Biochemist: The starting design is a 92-residue minibinder against a TetR family transcriptional regulator from Cupriavidus.

The target is: MNSPSGIEAPPARQRRKQSDRREEAERRILQSAMELVSEKGVTGTTLGEVGERAGYSRGLPAHHYGNKEGLLTALVGRIGRNFRAARNAAGPWRPGLDAILGVVGLYIDRAASHDCATRALYIMFTEAFVSGGALAVALDQFNCASLAYFEGHLRIGIRKQEIRADVDPVAESIVILGALRGISAQFLLGSPHANPAQVRDALVGTMARALRPDPTA

The binder is: GDADVDAAVATLYSDGSPSQEFIDFLSSLFNELFSAARAGDDKAVDALLKKFKKVMKKAKKKGADVVAVLLDNNPDEITKKEYKALMKVLEL

Computed backbone of the complex, before any changes:
Amino acid sequence: MNSPSGIEAPPARQRRKQSDRREEAERRILQSAMELVSEKGVTGTTLGEVGERAGYSRGLPAHHYGNKEGLLTALVGRIGRNFRAARNAAGPWRPGLDAILGVVGLYIDRAASHDCATRALYIMFTEAFVSGGALAVALDQFNCASLAYFEGHLRIGIRKQEIRADVDPVAESIVILGALRGISAQFLLGSPHANPAQVRDALVGTMARALRPDPTA
Amino acid sequence: GDADVDAAVATLYSDGSPSQEFIDFLSSLFNELFSAARAGDDKAVDALLKKFKKVMKKAKKKGADVVAVLLDNNPDEITKKEYKALMKVLEL
Repeated sequence: MNSPSGIEAPPARQRRKQSDRREEAERRILQSAMELVSEKGVTGTTLGEVGERAGYSRGLPAHHYGNKEGLLTALVGRIGRNFRAARNAAGPWRPGLDAILGVVGLYIDRAASHDCATRALYIMFTEAFVSGGALAVALDQFNCASLAYFEGHLRIGIRKQEIRADVDPVAESIVILGALRGISAQFLLGSPHANPAQVRDALVGTMARALRPDPTA
Repeated sequence: GDADVDAAVATLYSDGSPSQEFIDFLSSLFNELFSAARAGDDKAVDALLKKFKKVMKKAKKKGADVVAVLLDNNPDEITKKEYKALMKVLEL
């Protein structure tokens, strides 16, 4: 059903050059924003400073993202893409219970490393709790995507009889994500006395015991 | 209909992983579902869910879980409307 356009597209070489330059600028700007938010918080980060740190003009972030809220909204997306890439590189896990437990372990390991993406994300959550706005919407959509991932694998695991049939996937996904977020926050505060690997293993073990069906009755 | 599903499933694997062509087909099908749901076109929604079922059935014969492929390639942020549409697929 698609008809050819009557308007010729620009040469492929020219389109590729423009796309490469824009993608590189966005990568550097968002990386710089992530670092600055991690170091100085949302209030302490300015668009001009982000541009300069990225190696561009002070005005370039505003040109790309409009304002600080637009930049932070884009940063939420970058953090999500980075985690999805890490998740896919650490796999493949079998869909269902294996994927849930694998991602839980990965999440905790990355939080334990205190990477700037994890720290920036949680600083943005606290900002959104107060300010609301487009950042809060972006974080809600990020949260919905995270919940959908866990809910999907819970449903797969139930279908495969790896997960007990009486588990509510909606409620359980919230429990799983809540545990990950709460443990990560404690790591960022420097609170735990226990080795982070021991915390990861305890969480994975607790979830496996809770989700697996009982042995043959 | 079934011909496009068969063509898409024929492209399922590249180097032991779901191919980009198959992932693009699923993404397009998902976007059609969302658009139909937003428009309130229940007839189109039902047709698209049946199409998802066919893709899932045929891919399962080749050892693939379409829901898992979709989850691995879902957007990193989804609206509440997109979440609801995705849940309808997951309940199939």

How does it sit?

Structural biologist: All structures and outcomes here are computed, and none has been checked by experiment. The binder rests its fourth and fifth helices, and the loop joining them, against a mostly helical surface. Each mutant is compared with the best design so far, the reference, which is initially this one.

Biochemist: In that loop, binder Ile78 packs against target Cys144 and Ala145 and shares a backbone hydrogen bond with Gln141. Does binding survive I78Q intact?

Structural biologist: No, it is predicted to weaken sharply. No reliable pose emerges, perhaps because a polar amide suits this small hydrophobic patch poorly.

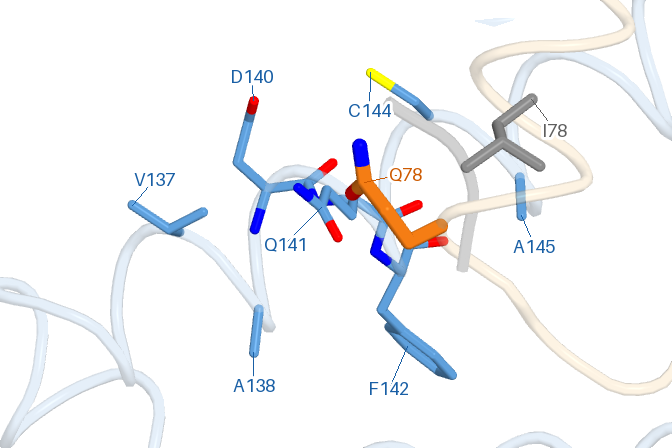
I78Q overlaid on the reference pose near target Gln141, Cys144 and Ala145, with the old side chain gray, the new one orange and target residues blue. Only one of the repeated predictions is pictured each time, with dashes for its possible hydrogen bonds; the text goes by what most predictions agree on, which may be fewer bonds.

Biochemist: Next door, binder Glu77 lies against target Gln141 and Phe142 and hydrogen-bonds to the backbone of Gly77. Tell me whether E77Q affects binding.

Structural biologist: It doesn't appear to in the prediction. Glutamine keeps those contacts, adding target Val76 and a bond to the Ala138 backbone, so the charge seems dispensable.

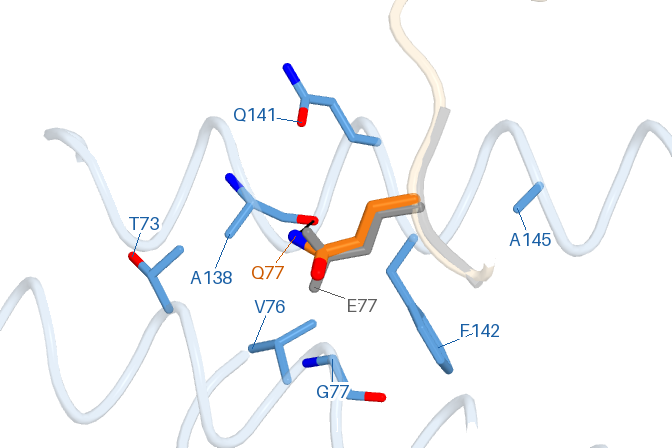
E77Q among target Gly77, Ala138, Gln141 and Phe142.

Biochemist: Binder Asn74, also in the loop, only grazes target Arg84 and Ala145. Does N74D bind less or more avidly than the reference?

Structural biologist: Less avidly, by prediction. Aspartate forms a salt bridge with target Arg87, which also bonds to the binder's Leu71 backbone. These gains don't explain the decline.

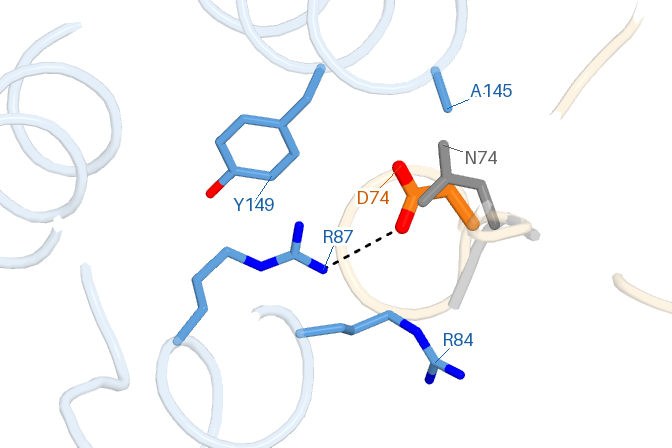
N74D near target Arg84, Arg87 and Ala145.

Biochemist: On the fourth helix, binder Leu71 nestles against target Tyr149, Gly152 and His153. Does binding come through L71F intact?

Structural biologist: No, modelled binding weakens. Phenylalanine gains a backbone bond to target Arg87 but loses His153, and salt bridges to target Arg155 and Arg159 disappear. The larger ring may shift the binder.

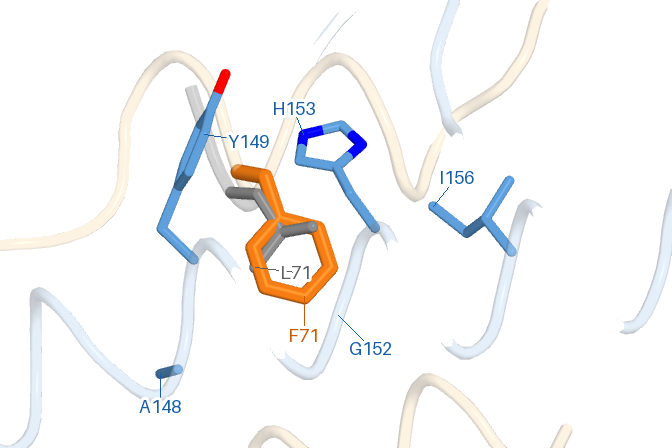
L71F beside target Tyr149, Gly152 and His153.

Biochemist: Back at binder Asn74, with its faint contacts to target Arg84 and Ala145, does N74G affect binding?

Structural biologist: It seems to: predicted binding improves, and this mutant becomes the reference. Glycine just brushes target Arg84. Binder Leu90 trades contact with target Gly152 for a backbone bond to Arg159, and the salt bridges to Arg155 and Arg159 go. The contacts offer no clear explanation, but glycine's backbone freedom may relax the loop.

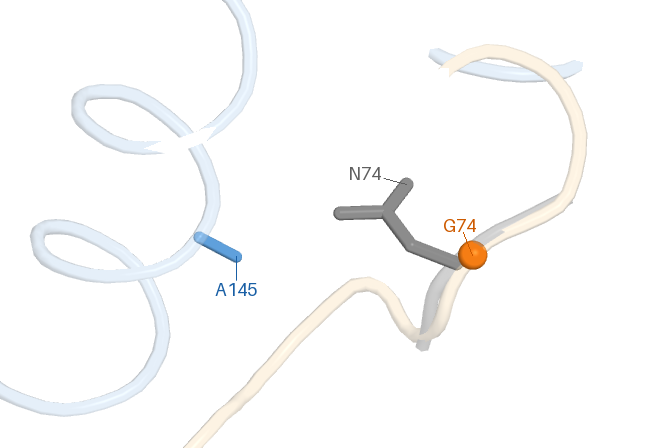
N74G near target Ala145.

Biochemist: Binder Glu77 still meets target Gln141, Phe142 and the Gly77 backbone. Does E77I bind less or more avidly?

Structural biologist: Far less avidly in the prediction, which finds no convincing pose. Isoleucine's branched side chain cannot hydrogen-bond, so the site probably needs the reach and polar tip that glutamate and glutamine share.

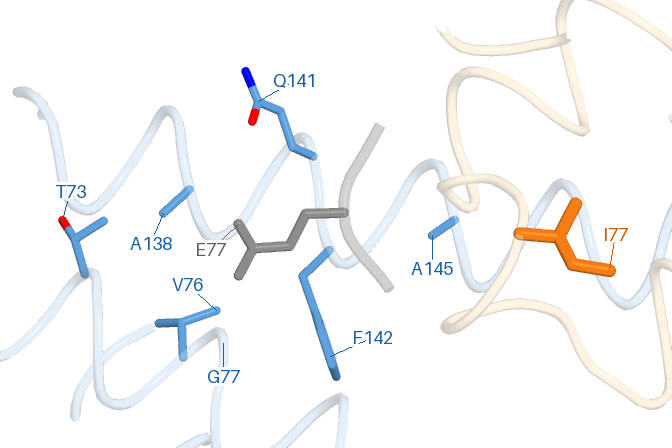
E77I overlaid on the reference pose near target Gly77, Gln141 and Phe142.

Biochemist: With those same contacts at stake, does binding survive E77Q now that the binder carries Gly74?

Structural biologist: Yes, it is predicted to stay intact, and the reference stands. Glutamine still rests on target Gln141 and Phe142, bonding to the backbone of Ala138 instead of Gly77. Contacts with target Gly152 and Arg155 return elsewhere. Again, a neutral polar tip seems sufficient.

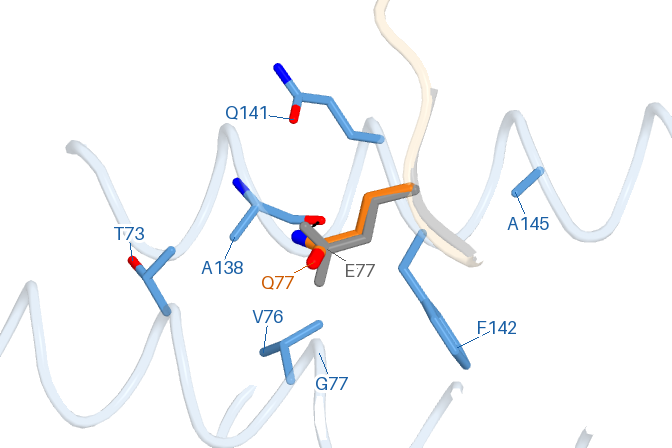
E77Q beside target Ala138, Gln141 and Phe142.

Biochemist: On the fifth helix, binder Leu90 leans on target Arg155, and its backbone bonds to Arg159. Tell me whether L90Y makes a difference.

Structural biologist: It seems to: computed binding improves, so the reference now carries N74G/L90Y. Tyrosine spans target Glu151, Gly152 and Arg155 and hydrogen-bonds to the Ala148 backbone, which plausibly anchors the helix. Binder Asp65 regains its bridge to target Arg159, though binder Asp72 and Tyr83 lose contact with target Arg87 and Leu147, respectively.

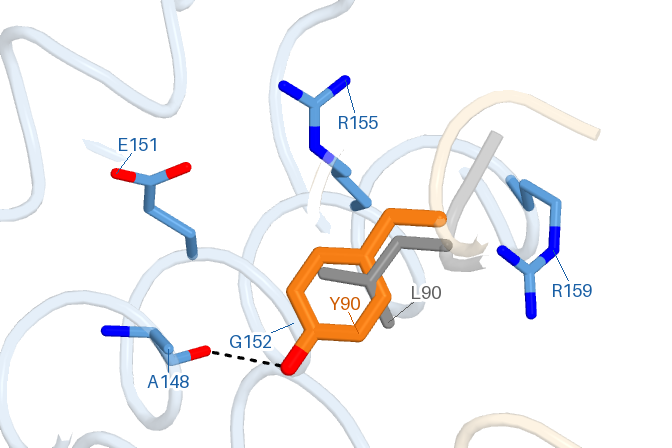
L90Y among target Ala148, Glu151, Gly152 and Arg155.

Biochemist: Binder Asp65 makes that salt bridge to target Arg159 from a loop. Is D65E less or more avid?

Structural biologist: Less avid, as modelled. Glutamate finds no lasting contact, and target Arg159 bonds to the binder's Tyr90 backbone instead. The charge is unchanged, so the extra length probably spoils the geometry.

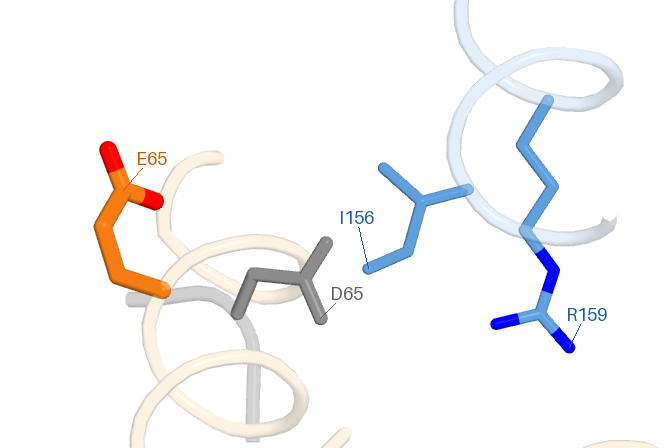
D65E near target Ile156 and Arg159.

Biochemist: Does binding withstand D65K, which reverses the charge facing target Arg159?

Structural biologist: No, predicted binding drops steeply. The contacts change as they do with glutamate, so repulsion between lysine and arginine may account for the larger loss.

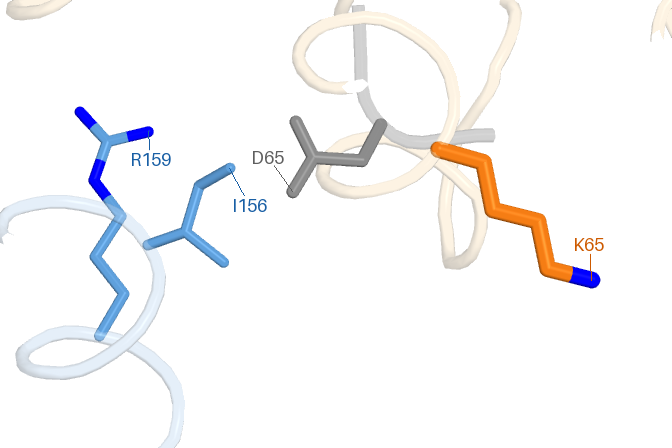
D65K near target Ile156 and Arg159.

Biochemist: Binder Tyr90 covers target Glu151, Gly152 and Arg155 and bonds to Ala148. Does Y90Q affect binding?

Structural biologist: Not appreciably in the prediction, so tyrosine stays. Glutamine touches target Arg155 and bonds to the Gly152 backbone. Elsewhere the binder loses target Ile156 and Arg159 but gains contacts with Arg87, Leu147 and His153. A side-chain bond to the target backbone may matter more than the ring.

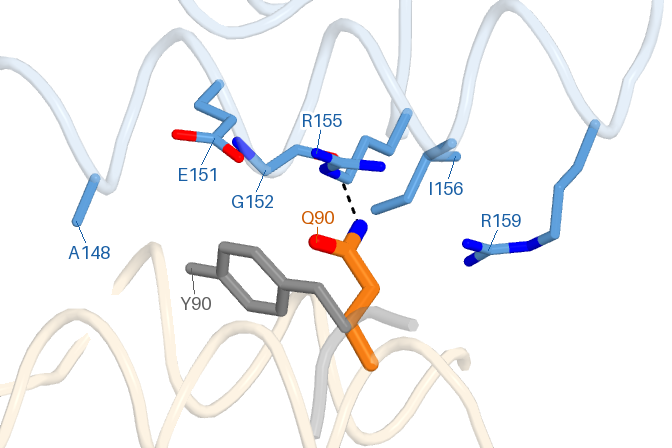
Y90Q beside target Ala148, Gly152 and Arg155.

Biochemist: Binder Leu86, on the same helix, hardly reaches target Ala148. Does L86Q bind less or more avidly?

Structural biologist: Less avidly, by prediction. Glutamine is just as peripheral, but binder Tyr90 loses its hold on target Ala148 and Arg155, while other residues add some packing. Leucine may help position that tyrosine.

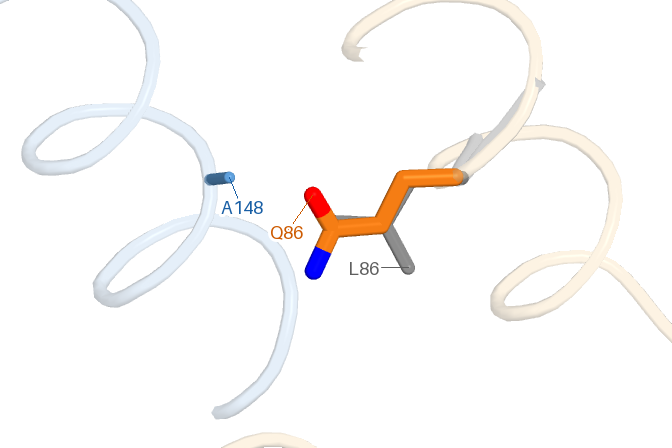
L86Q near target Ala148.

Biochemist: Its neighbor, binder Met87, sits against target Ala148 and Glu151. Does binding survive M87R intact?

Structural biologist: Yes, and it is predicted to improve, so the substitution joins the reference. The new arginine forms a salt bridge with target Glu151 and reaches Val170, while binder Tyr83 gains bonds to the backbone of target Leu147 and Ala148. These apparently outweigh the like charge of target Arg155 nearby.

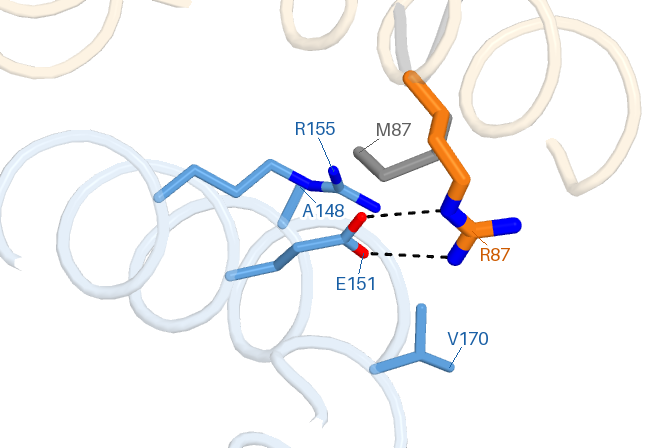
M87R among target Glu151, Arg155 and Val170.

Biochemist: Return to binder Ile78, set against target Cys144 and Ala145 and backbone-bonded to Gln141. Tell me whether I78N affects binding.

Structural biologist: It seems to: computed binding is far weaker, with no dependable pose. Both amides fare alike, suggesting that this position needs hydrophobic packing.

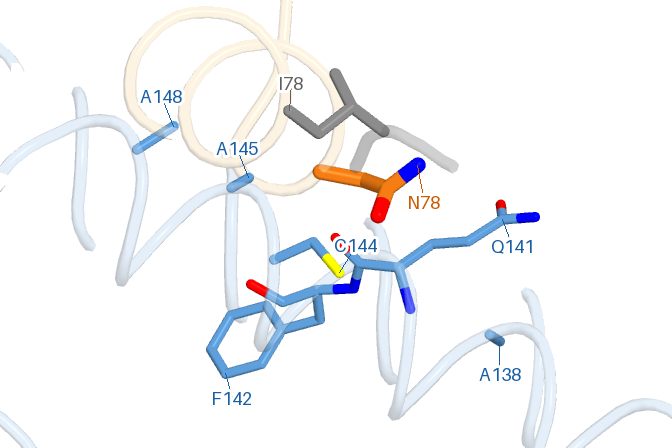
I78N overlaid on the reference pose near target Gln141, Cys144 and Ala145.

Biochemist: Binder Lys81, on the fifth helix, has no persistent target contact. Is K81A less or more avid than the reference?

Structural biologist: About equally avid, as modelled. Alanine doesn't engage the target either, so the position probably lies outside the interface.

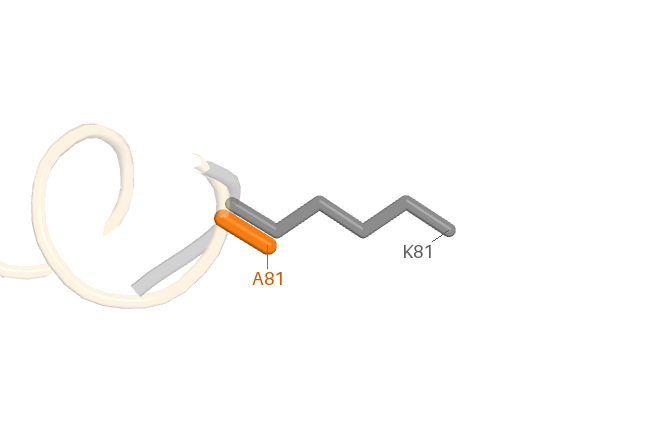
K81A, with no target residue close enough to show.

Biochemist: In the loop, binder Asp76 lies over target Gly80, Arg81 and Arg84, forming a salt bridge with Arg84. Does binding hold up with D76Y?

Structural biologist: Yes, predicted binding is about unchanged. Tyrosine covers the same residues without the bridge. The binder's Gly74 backbone gains a bond to target Arg84, while its Asp72 backbone loses one to target Asn88. Packing may compensate for the missing charge.

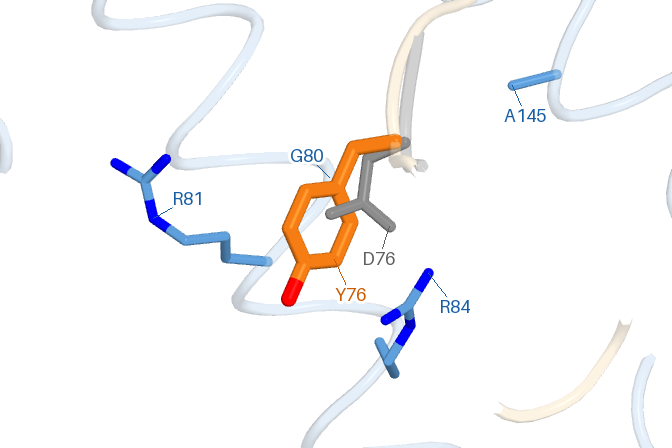
D76Y beside target Gly80, Arg81 and Arg84.

Biochemist: Binder Tyr90 retains its bond to target Ala148 and its packing around Gly152. Does Y90H alter binding?

Structural biologist: It seems to: modelled binding weakens greatly. Histidine keeps target Gly152 and Arg155 but loses Glu151 and the Ala148 bond, and binder Leu71 and Tyr83 also lose hydrogen bonds. Unlike tyrosine or glutamine, its short, rigid side chain may be unable to bond to the target backbone.

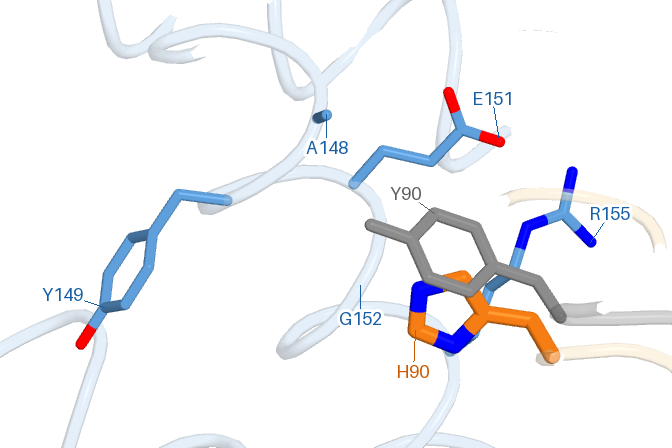
Y90H among target Ala148, Glu151, Gly152 and Arg155.

Biochemist: Binder Ala68, on the fourth helix, touches Pro95 in a target loop. Does A68I bind less or more avidly?

Structural biologist: About equally, by prediction. Isoleucine meets the same proline, while the binder's backbone bonds to target Arg87 and Asn88 lapse. Extra bulk seems to bring no net benefit.

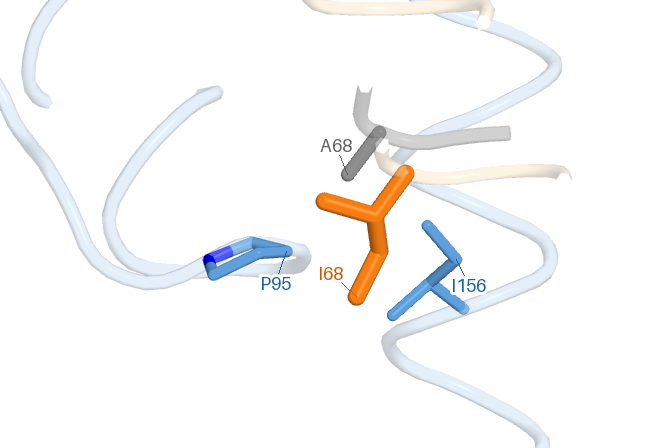
A68I near target Pro95 and Ile156.

Biochemist: Which design comes out best overall?

Structural biologist: N74G/L90Y/M87R. Its interface is confidently modelled, and its predicted binding is far better than the starting design's.

Its sequence is: GDADVDAAVATLYSDGSPSQEFIDFLSSLFNELFSAARAGDDKAVDALLKKFKKVMKKAKKKGADVVAVLLDNGPDEITKKEYKALRKVYEL

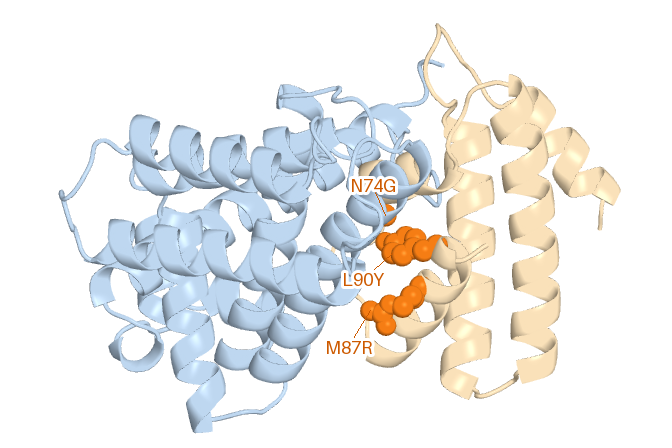
The final complex, with the target pale blue, the binder pale orange and side chains that differ from the start as orange spheres.

Biochemist: So what does this target want from a binder?

Structural biologist: In the binder's loop, the predictions favor hydrophobic Ile78 against target Cys144 and Ala145, glutamate or glutamine at 77, and glycine at 74. Around the fourth helix, they prefer leucine to phenylalanine at 71, and a short acidic side chain at 65 facing target Arg159, although some mutants lose that bridge without harm.

On the fifth helix, they favor arginine at 87 to pair with target Glu151, a supporting leucine at 86, and tyrosine or glutamine at 90 to bond to the target backbone. Binder Tyr83 makes broad contact too, but no substitution tests it. Positions 68, 76 and 81 tolerate the changes tried.

The predictions argue most strongly against polar amides at binder position 78, isoleucine at 77, lysine at 65 and histidine at 90.